# Mutating a helical minibinder against a YopX domain protein

A methionine in a loop, just past a strand bearing two isoleucines and an alanine, marks this site on the YopX protein domain-containing protein from Bacillota. The starting binder had 65 residues, with two helices joined by a loop. All structures and outcomes here are model predictions, and real binding may differ.

Target sequence: MKRGIYGKYNNMEYKIIADMDDNILIMTKDRNKIDGSFKETKRGELFKKIVKPEDLSECINIVPYGLIDGDKVNIMQERDDKYQIETSNLLIGTKLNLPRVDRDSWLGWVPMNKVTLIEEKKPFNPFNLV

Starting binder: MSEEEEEEEIEEEIKELKKKFRKMYDFLKREYRRKNKDFAFDTIEYWFYEIREDLIVLIEKLKKD

A model of the two together, with the target as the first chain:
Amino acid sequence: MKRGIYGKYNNMEYKIIADMDDNILIMTKDRNKIDGSFKETKRGELFKKIVKPEDLSECINIVPYGLIDGDKVNIMQERDDKYQIETSNLLIGTKLNLPRVDRDSWLGWVPMNKVTLIEEKKPFNPFNLV
Amino acid sequence: MSEEEEEEEIEEEIKELKKKFRKMYDFLKREYRRKNKDFAFDTIEYWFYEIREDLIVLIEKLKKD
């Protein structure tokens, strides 16, 4: 599933993060979307490039959530055909038989095929990152 | 390299690691105030991968002592 900030650079979409010096980075695993100005990360699986906010267009924040029988749940992570879901609603947490992990939080793993994934897209201003 | 020079190098690397963790804390506090939780999570995940490599190198140096 997609999560976080994305934007277009040279008409291609990239994930946006920051480095430790507060530079904006675009990142991709797709070798077809890079050129010689990209640097390989230490892991060797990702490619990164420092960009400026003015170089980005169509920036969005993707916020994923799940629907289970009409109940909205947060999706925290995805692993091995399962979602880790979270809710602060006692009734939903009890109905789904989720472990309680805090006073107001139920957190557990469910099969992906039981969850309808919704990837909500919101406009994002990249100048808010500087 | 003398034993003293190696110990000084290790101490400097520990100091650099402490600085990186301080940056992570300050970044998280700032982005939480900005309500950029998803951006912060993705950025921190990336930083952890880089720090993991630095930590592995440091551990190998300490094993030689």
């Amino acid at each position: 599933m997609k999560r976080g900030i994305y934007g277009k650079y040279n008409n291609m979409e990239y994930k946006i993060i920051a480095d430790m010096d507060d530079n904006i980075l675009i990142m991709t695993k797709d070798r077809n979307k890079i050129d010689g100005s990209f640097k390989e990360t230490k892991r060797g699986e990702l490619f990164k490039k420092i960009v400026k906010p003015e170089d980005l267009s169509e920036c969005i924040n993707i916020v994923p959530y799940g629907l289970i029988d009409g109940d909205k749940v947060n999706i925290m992570q995805e692993r091995d055909d399962k979602y880790q879901i979270e809710t602060s609603n006692l009734l939903i947490g009890t109905k789904l038989n989720l472990p309680r992990v805090d006073r107001d939080s139920w957190l557990g793993w469910v099969p992906m095929n039981k969850v309808t994934l919704i990837e909500e897209k919101k406009p994002f201003n990249p100048f808010n990152l500087v | 390299m003398s034993e003293e020079e190696e110990e000084e190098e290790i101490e400097e690397e520990i100091k650099e690691l402490k600085k990186k963790f301080r940056k992570m804390y300050d970044f998280l506090k700032r982005e939480y105030r900005r309500k950029n939780k998803d951006f912060a999570f993705d950025t921190i995940e990336y930083w952890f991968y880089e720090i993991r490599e630095d930590l592995i190198v440091l551990i190998e140096k300490l094993k030689k002592d």

Each design was made from the running best, initially the starting binder. Mutations are always in the binder, and target residues are labelled as such.

## T43M and W47M

In helix 2, T43 and W47 both packed on target A18 and hydrogen-bonded to its backbone, and W47 also touched target D19 and M20. With T43M and W47M, the binder was expected to bind less tightly. The model could not place it reliably, and the pair was dropped. Methionine cannot replace the hydroxyl or indole NH as a hydrogen-bond donor, which may explain the loss.

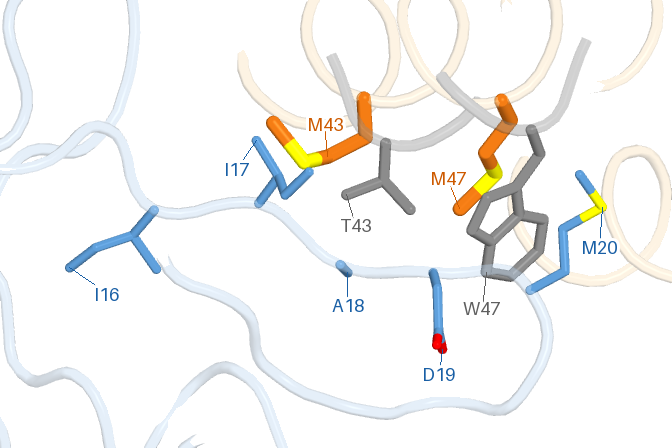
T43M and W47M by target I16 to M20, with old side chains gray, new ones orange and target residues blue. Only one of the repeated predictions is pictured each time, with dashes for its possible hydrogen bonds; the text goes by what most predictions agree on, which may be fewer bonds.

## K20R, R34A, D38N and E50K

In helix 1, K20 lay on target M20, and R34 grazed the target's C-terminus. In helix 2, D38 touched target R3, and E50 paired with target K48. The predicted effect of these four mutations was a looser hold, so none was kept. R20 retained its packing, A34 lost contact and N38 only brushed the surface. K50 put a positive charge beside target K48, a plausible but unisolated cause.

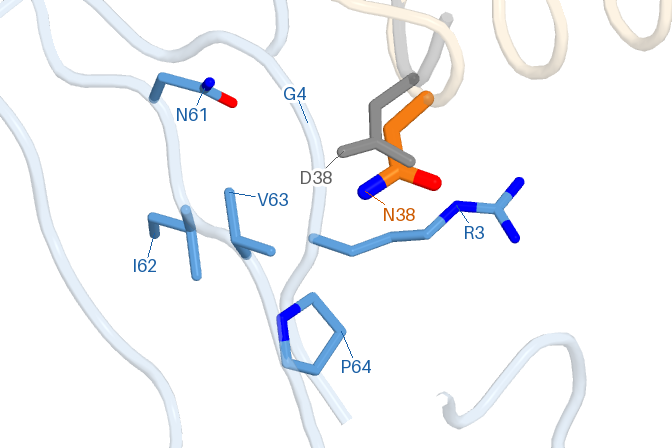
D38N near target R3, G4 and N61 to P64.

## F39Y and D54K

In helix 2, F39 sat among target I5, I16, I17, A18 and L129, while D54 formed a salt bridge with target K42. The F39Y/D54K variant was predicted to bind on par with the running best, which stayed in place. Y39 kept part of the packing and hydrogen-bonded to the backbone of target L129, while K54 made no steady contact. Both seemed tolerable, though opposing effects could have cancelled.

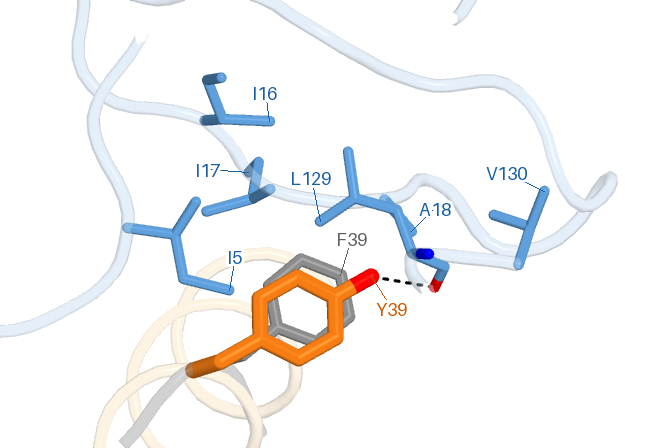
F39Y among target I5, I16, I17, A18, L129 and V130.

## D38N and W47F

D38 rested on target R3, and W47 spanned target A18 to M20. With D38N and W47F, the binder was expected to bind less tightly, and the pair was discarded. N38 only skimmed target V63. F47 still packed on target D19 and M20 but, lacking an NH, lost the backbone bond to target A18, a likely cost.

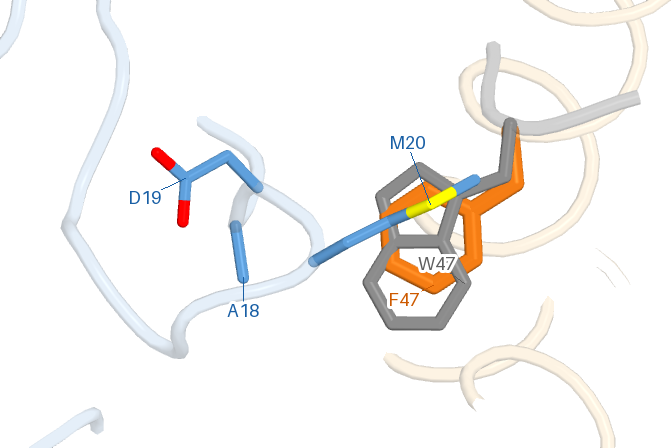
W47F beside target A18, D19 and M20.

## D38N and D42S

D38 touched target R3, and D42, one turn along helix 2, formed a salt bridge with target K15. The modelled effect of D38N with D42S was a tighter hold, making this the running best. N38 now packed on target G4 and hydrogen-bonded to target N61 and the backbone of target I62, while S42 made only glancing contacts. D38N had made no such bonds in the earlier designs, so the smaller, neutral serine may have let the amide settle.

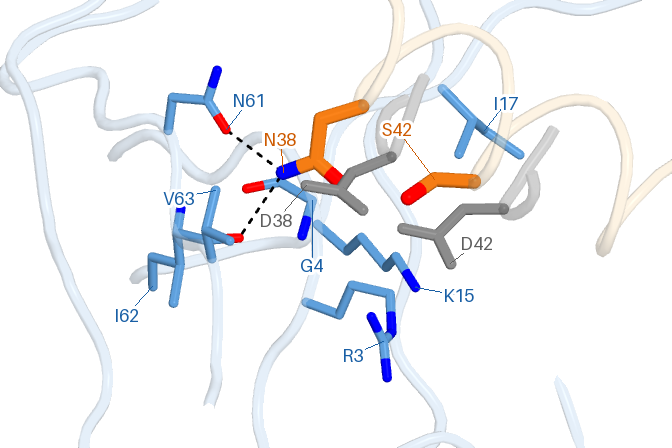
D38N and D42S near target R3, G4, K15, I17 and N61 to V63.

## R30F and I51L

R30 in helix 1 paired with target D22, and I51 in helix 2 lay on target M20. The R30F/I51L variant was predicted to bind on par with the running best and was not adopted. L51 preserved the nonpolar contact, while F30 had no steady partner, suggesting that the salt bridge was dispensable.

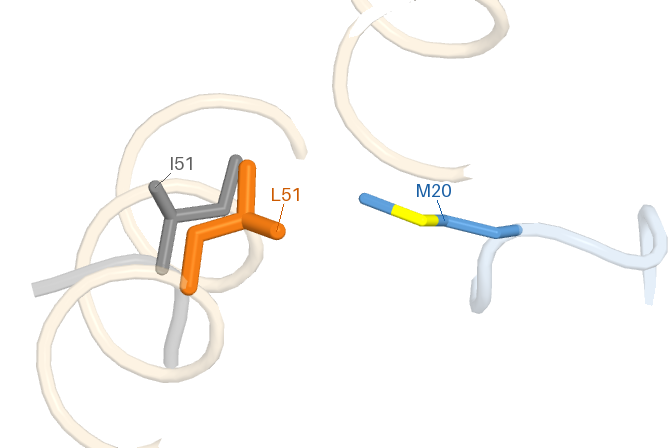
I51L against target M20.

## N38Y and F39M

N38 hydrogen-bonded to target N61 and I62, and F39 filled the hydrophobic patch around target I5. With N38Y and F39M, the binder was expected to bind far less tightly. No reliable binding position emerged, and both were dropped. Losing a compact amide and a rigid ring together probably unsettled this end of helix 2.

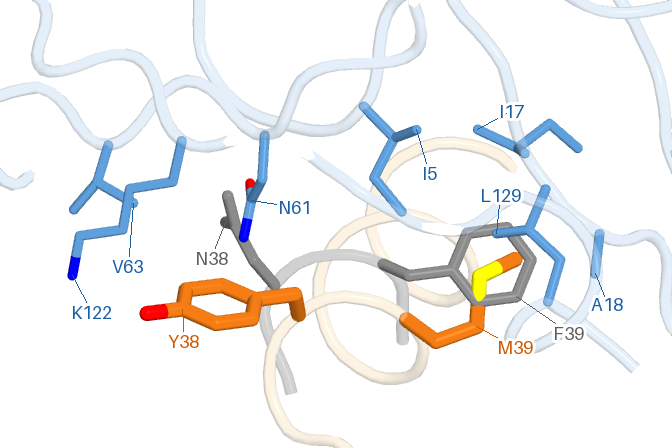
N38Y and F39M near target I5, I17, A18, N61, V63 and L129.

## F27N and Y46K

F27 in helix 1 touched target A18. Y46 in helix 2 packed on target I17 and M27 and hydrogen-bonded to target K48. The computed effect of F27N with Y46K was a much looser hold, so neither was kept. The binder's placement became uncertain, perhaps because both rings gave way to polar groups, one of them positive and near target K48.

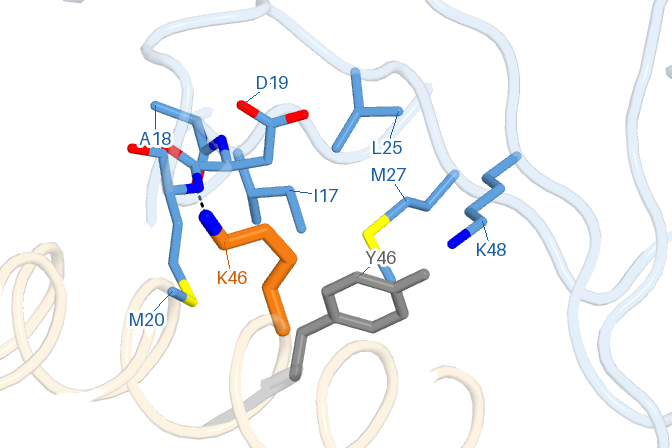
Y46K near target I17 to M20, L25, M27 and K48.

## F27N and N36L

F27 rested on target A18, while N36, in the binder's loop, grazed target F124, N128 and L129. The F27N/N36L variant was predicted to bind far more weakly than the running best and was set aside. Again no dependable complex formed. The recurrence of F27N casts suspicion on it, though it was never tested alone.

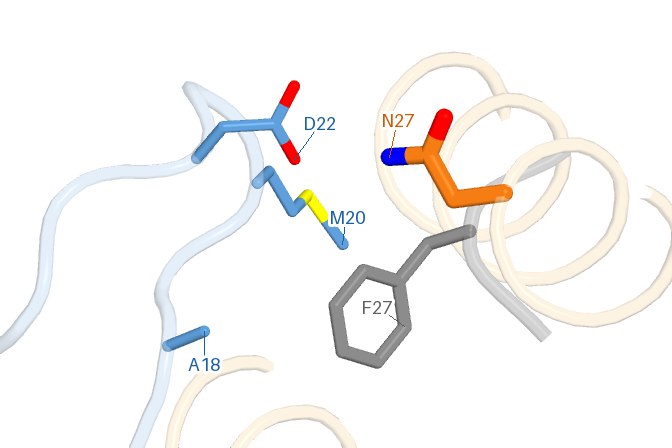
F27N near target A18, M20 and D22.

## N36F and N38Q

N36 lightly touched the target's C-terminal stretch, and N38 bonded to target N61 and I62. With N36F and N38Q, the binder was expected to bind much less tightly. The model found no convincing arrangement, and the pair was dropped. Glutamine's extra carbon may have misplaced the amide, or phenylalanine may have disturbed the loop.

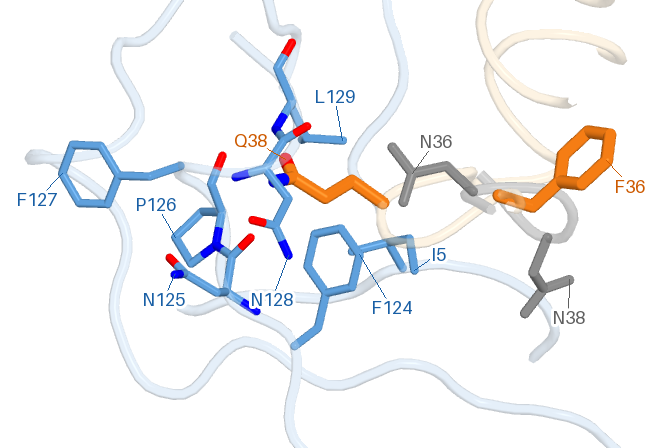
N36F and N38Q, laid onto the earlier design's pose, near target I5 and F124 to L129.

## N36W and F39R

N36 skirted target F124, and F39 packed on the target's isoleucines and L129. The predicted effect of N36W with F39R was a far looser hold, and neither carried forward. The binder could not be docked with confidence. A charge in that hydrophobic patch was probably costly, though the bulky tryptophan could share the blame.

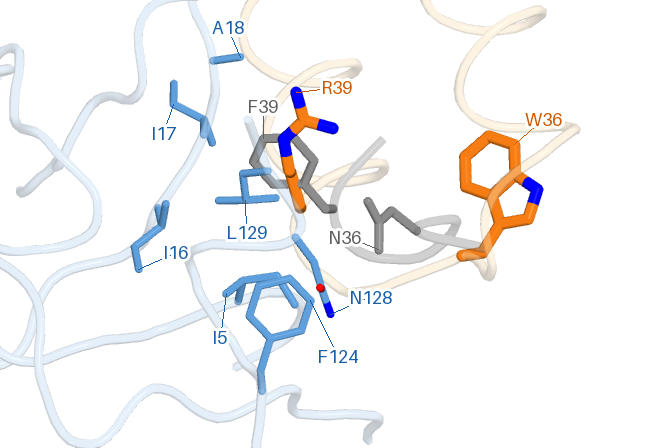
N36W and F39R, laid onto the earlier design's pose, near target I5, I16 to A18, F124 and L129.

## E50L and V57I

Further along helix 2, E50 now only brushed target T41 and K42, and V57 had no steady contact. The E50L/V57I variant was predicted to bind more strongly than the running best and replaced it. L50 packed on target T41 and I57 on target K42, while binder E53 gained a hydrogen bond to target T41. Nonpolar side chains seemed to suit the threonine methyl and lysine stem of this polar loop.

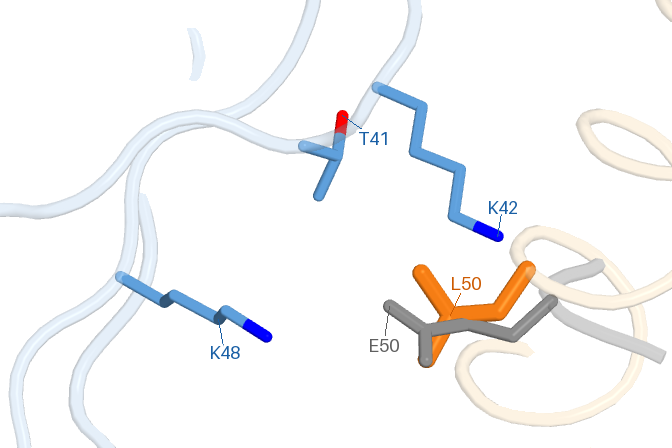
E50L near target T41, K42 and K48.

## N38Y and F39I

N38 still bonded to target N61 and I62, beside F39 in its hydrophobic patch. With N38Y and F39I, the binder was expected to bind far less tightly, and both were discarded. Y38 merely grazed target N61 and V63, while I39 retained only target I5 and L129. Binder W47 also lost its backbone bond, suggesting that the disturbance spread along the helix.

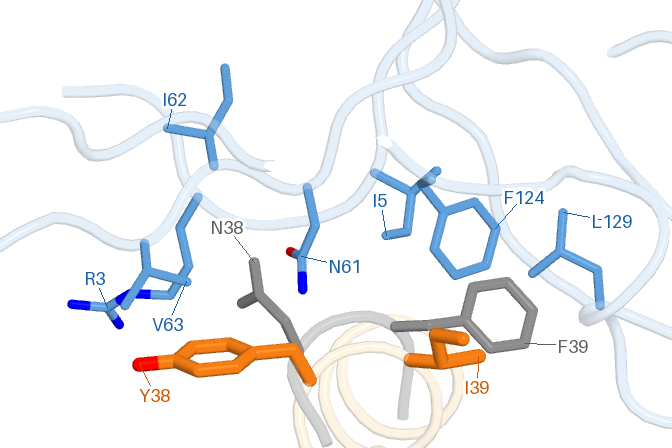
N38Y and F39I near target R3, I5, N61 to V63, F124 and L129.

## N38Y and F39L

The same N38 hydrogen bonds and F39 packing were changed here. The modelled effect of N38Y with F39L was a much looser hold, leaving the running best unchanged. No trustworthy placement resulted. Leucine may have covered the patch poorly, but the accompanying N38Y prevented a separate verdict.

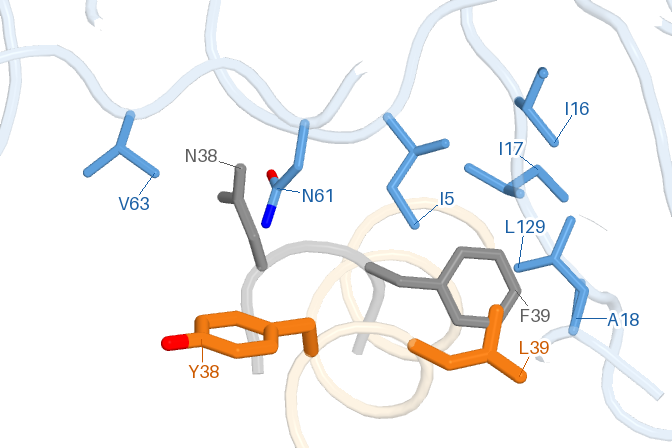
N38Y and F39L near target I5, I16 to A18, N61, V63 and L129.

## K23H and F39M

K23 in helix 1 packed on target M20 and paired with target D21, while F39 lay against the target's strands. The K23H/F39M variant was predicted to bind far more weakly than the running best and was dropped. Its position was unresolved even with N38 intact. That strengthened the case for a ring at 39, although histidine probably also gave up the salt bridge.

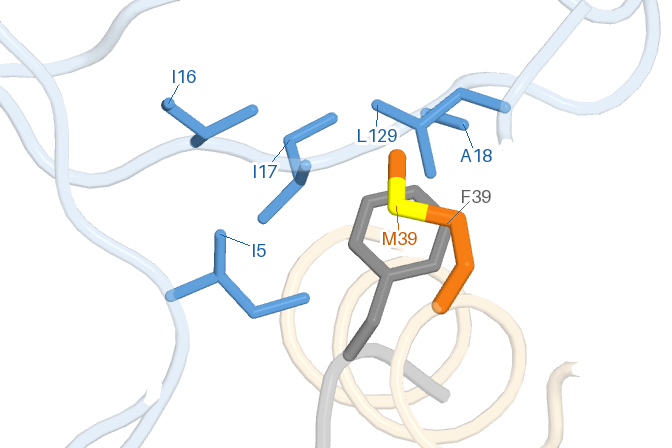
F39M among target I5, I16, I17, A18 and L129.

## M24L, F39W, S42D and I57V

M24 in helix 1 touched target M20, F39 occupied its patch, S42 grazed target K15 and its neighbours, and I57 lay on target K42. With all four mutations, the binder was expected to bind much less tightly, so none was kept. L24 barely reached target M20, D42 restored the salt bridge to target K15, and V57 kept its contact. W39 touched target I5, F124 and L129 but left target I16 to A18, hinting that it was too large.

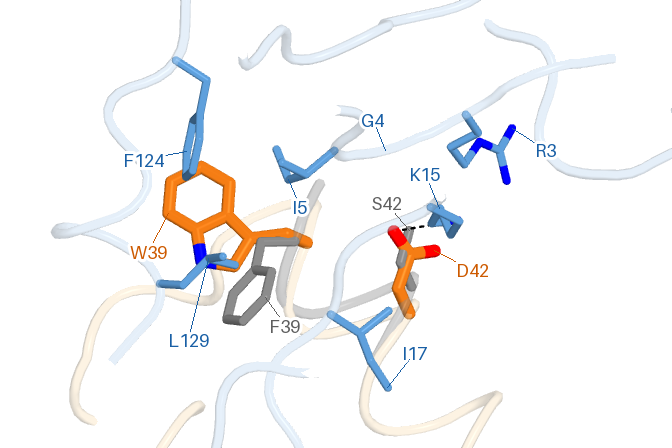
F39W and S42D near target R3 to I5, K15, I17, F124 and L129.

## R34M and E53L

R34 hydrogen-bonded to the backbone of target L129. E53 in helix 2 bonded to target T41 and the backbone of target K42 and R43. The computed effect of R34M with E53L was a far looser hold, and the pair was dropped. M34 only brushed target N128, L53 packed on target R43, and binder L50 and I57 lost their packing. The glutamate may have been holding the target loop against them.

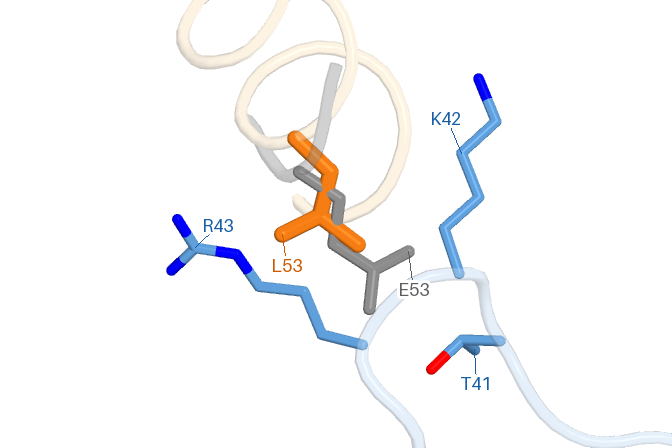
E53L beside target T41, K42 and R43.

## E13L, R30F, Y49H and R52K

E13 in helix 1 and R52 in helix 2 had no steady contacts. R30 paired with target D22, and Y49 in helix 2 bonded to target E45 and packed on target L46. This variant was predicted to bind more strongly than the running best and took its place. H49 kept those contacts and added packing on target E45. L13 grazed target K42, K52 grazed target E45, F30 made no steady contact, and binder E16 gained a salt bridge to target K42. A closer fit to that loop may have helped, but the contacts singled out no mutation.

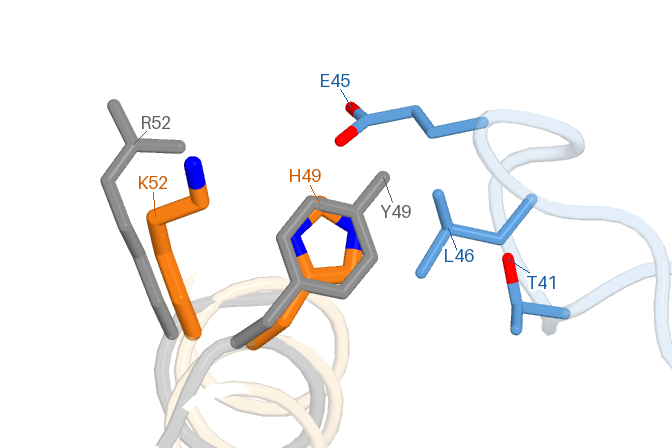
Y49H and R52K near target T41, E45 and L46.

## The resulting binder

That design was the overall best, with a confidently modelled interface and far stronger predicted binding than the start. It carried E13L, R30F, D38N, D42S, Y49H, E50L, R52K and V57I.

Final binder: MSEEEEEEEIEELIKELKKKFRKMYDFLKFEYRRKNKNFAFSTIEYWFHLIKEDLIILIEKLKKD

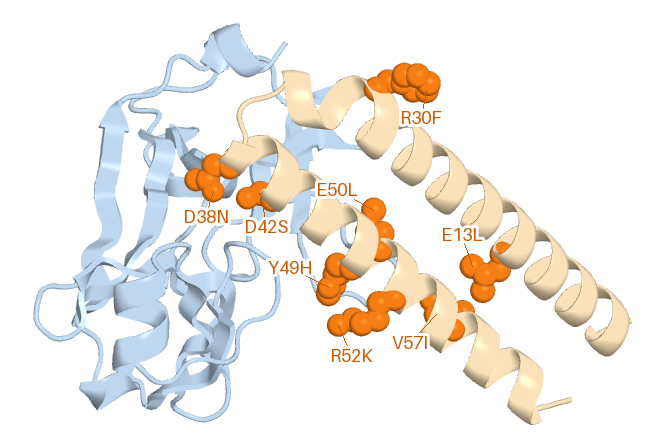
The final complex, with the target pale blue, the binder pale orange and side chains that differ from the start as orange spheres.

## What this target wants

Mutations always came in groups, so preferences at single positions are inferences. The predictions favored an interface carried by helix 2. Position 39 suited a phenylalanine-sized ring against target I5, I16 to A18 and L129, with tyrosine apparently tolerated. Asparagine at 38, paired with serine at 42, reached target N61 and I62. T43 and W47 supplied donors to the backbone of target A18, and aromatic Y46 covered target I17 and L25.

Against the target's T41 to L46 loop, the predictions favored nonpolar L50 and I57 around a hydrogen-bonding E53, with H49 alongside. In helix 1, they supported keeping F27 and K23, the latter paired with target D21.

Designs fared worse in the model with aliphatic, charged or larger residues at 39, longer side chains at 38, hydrophobic replacements at 36, lysine at 46 or 50 near target K48, or lost hydrogen bonding at 43, 47 or 53.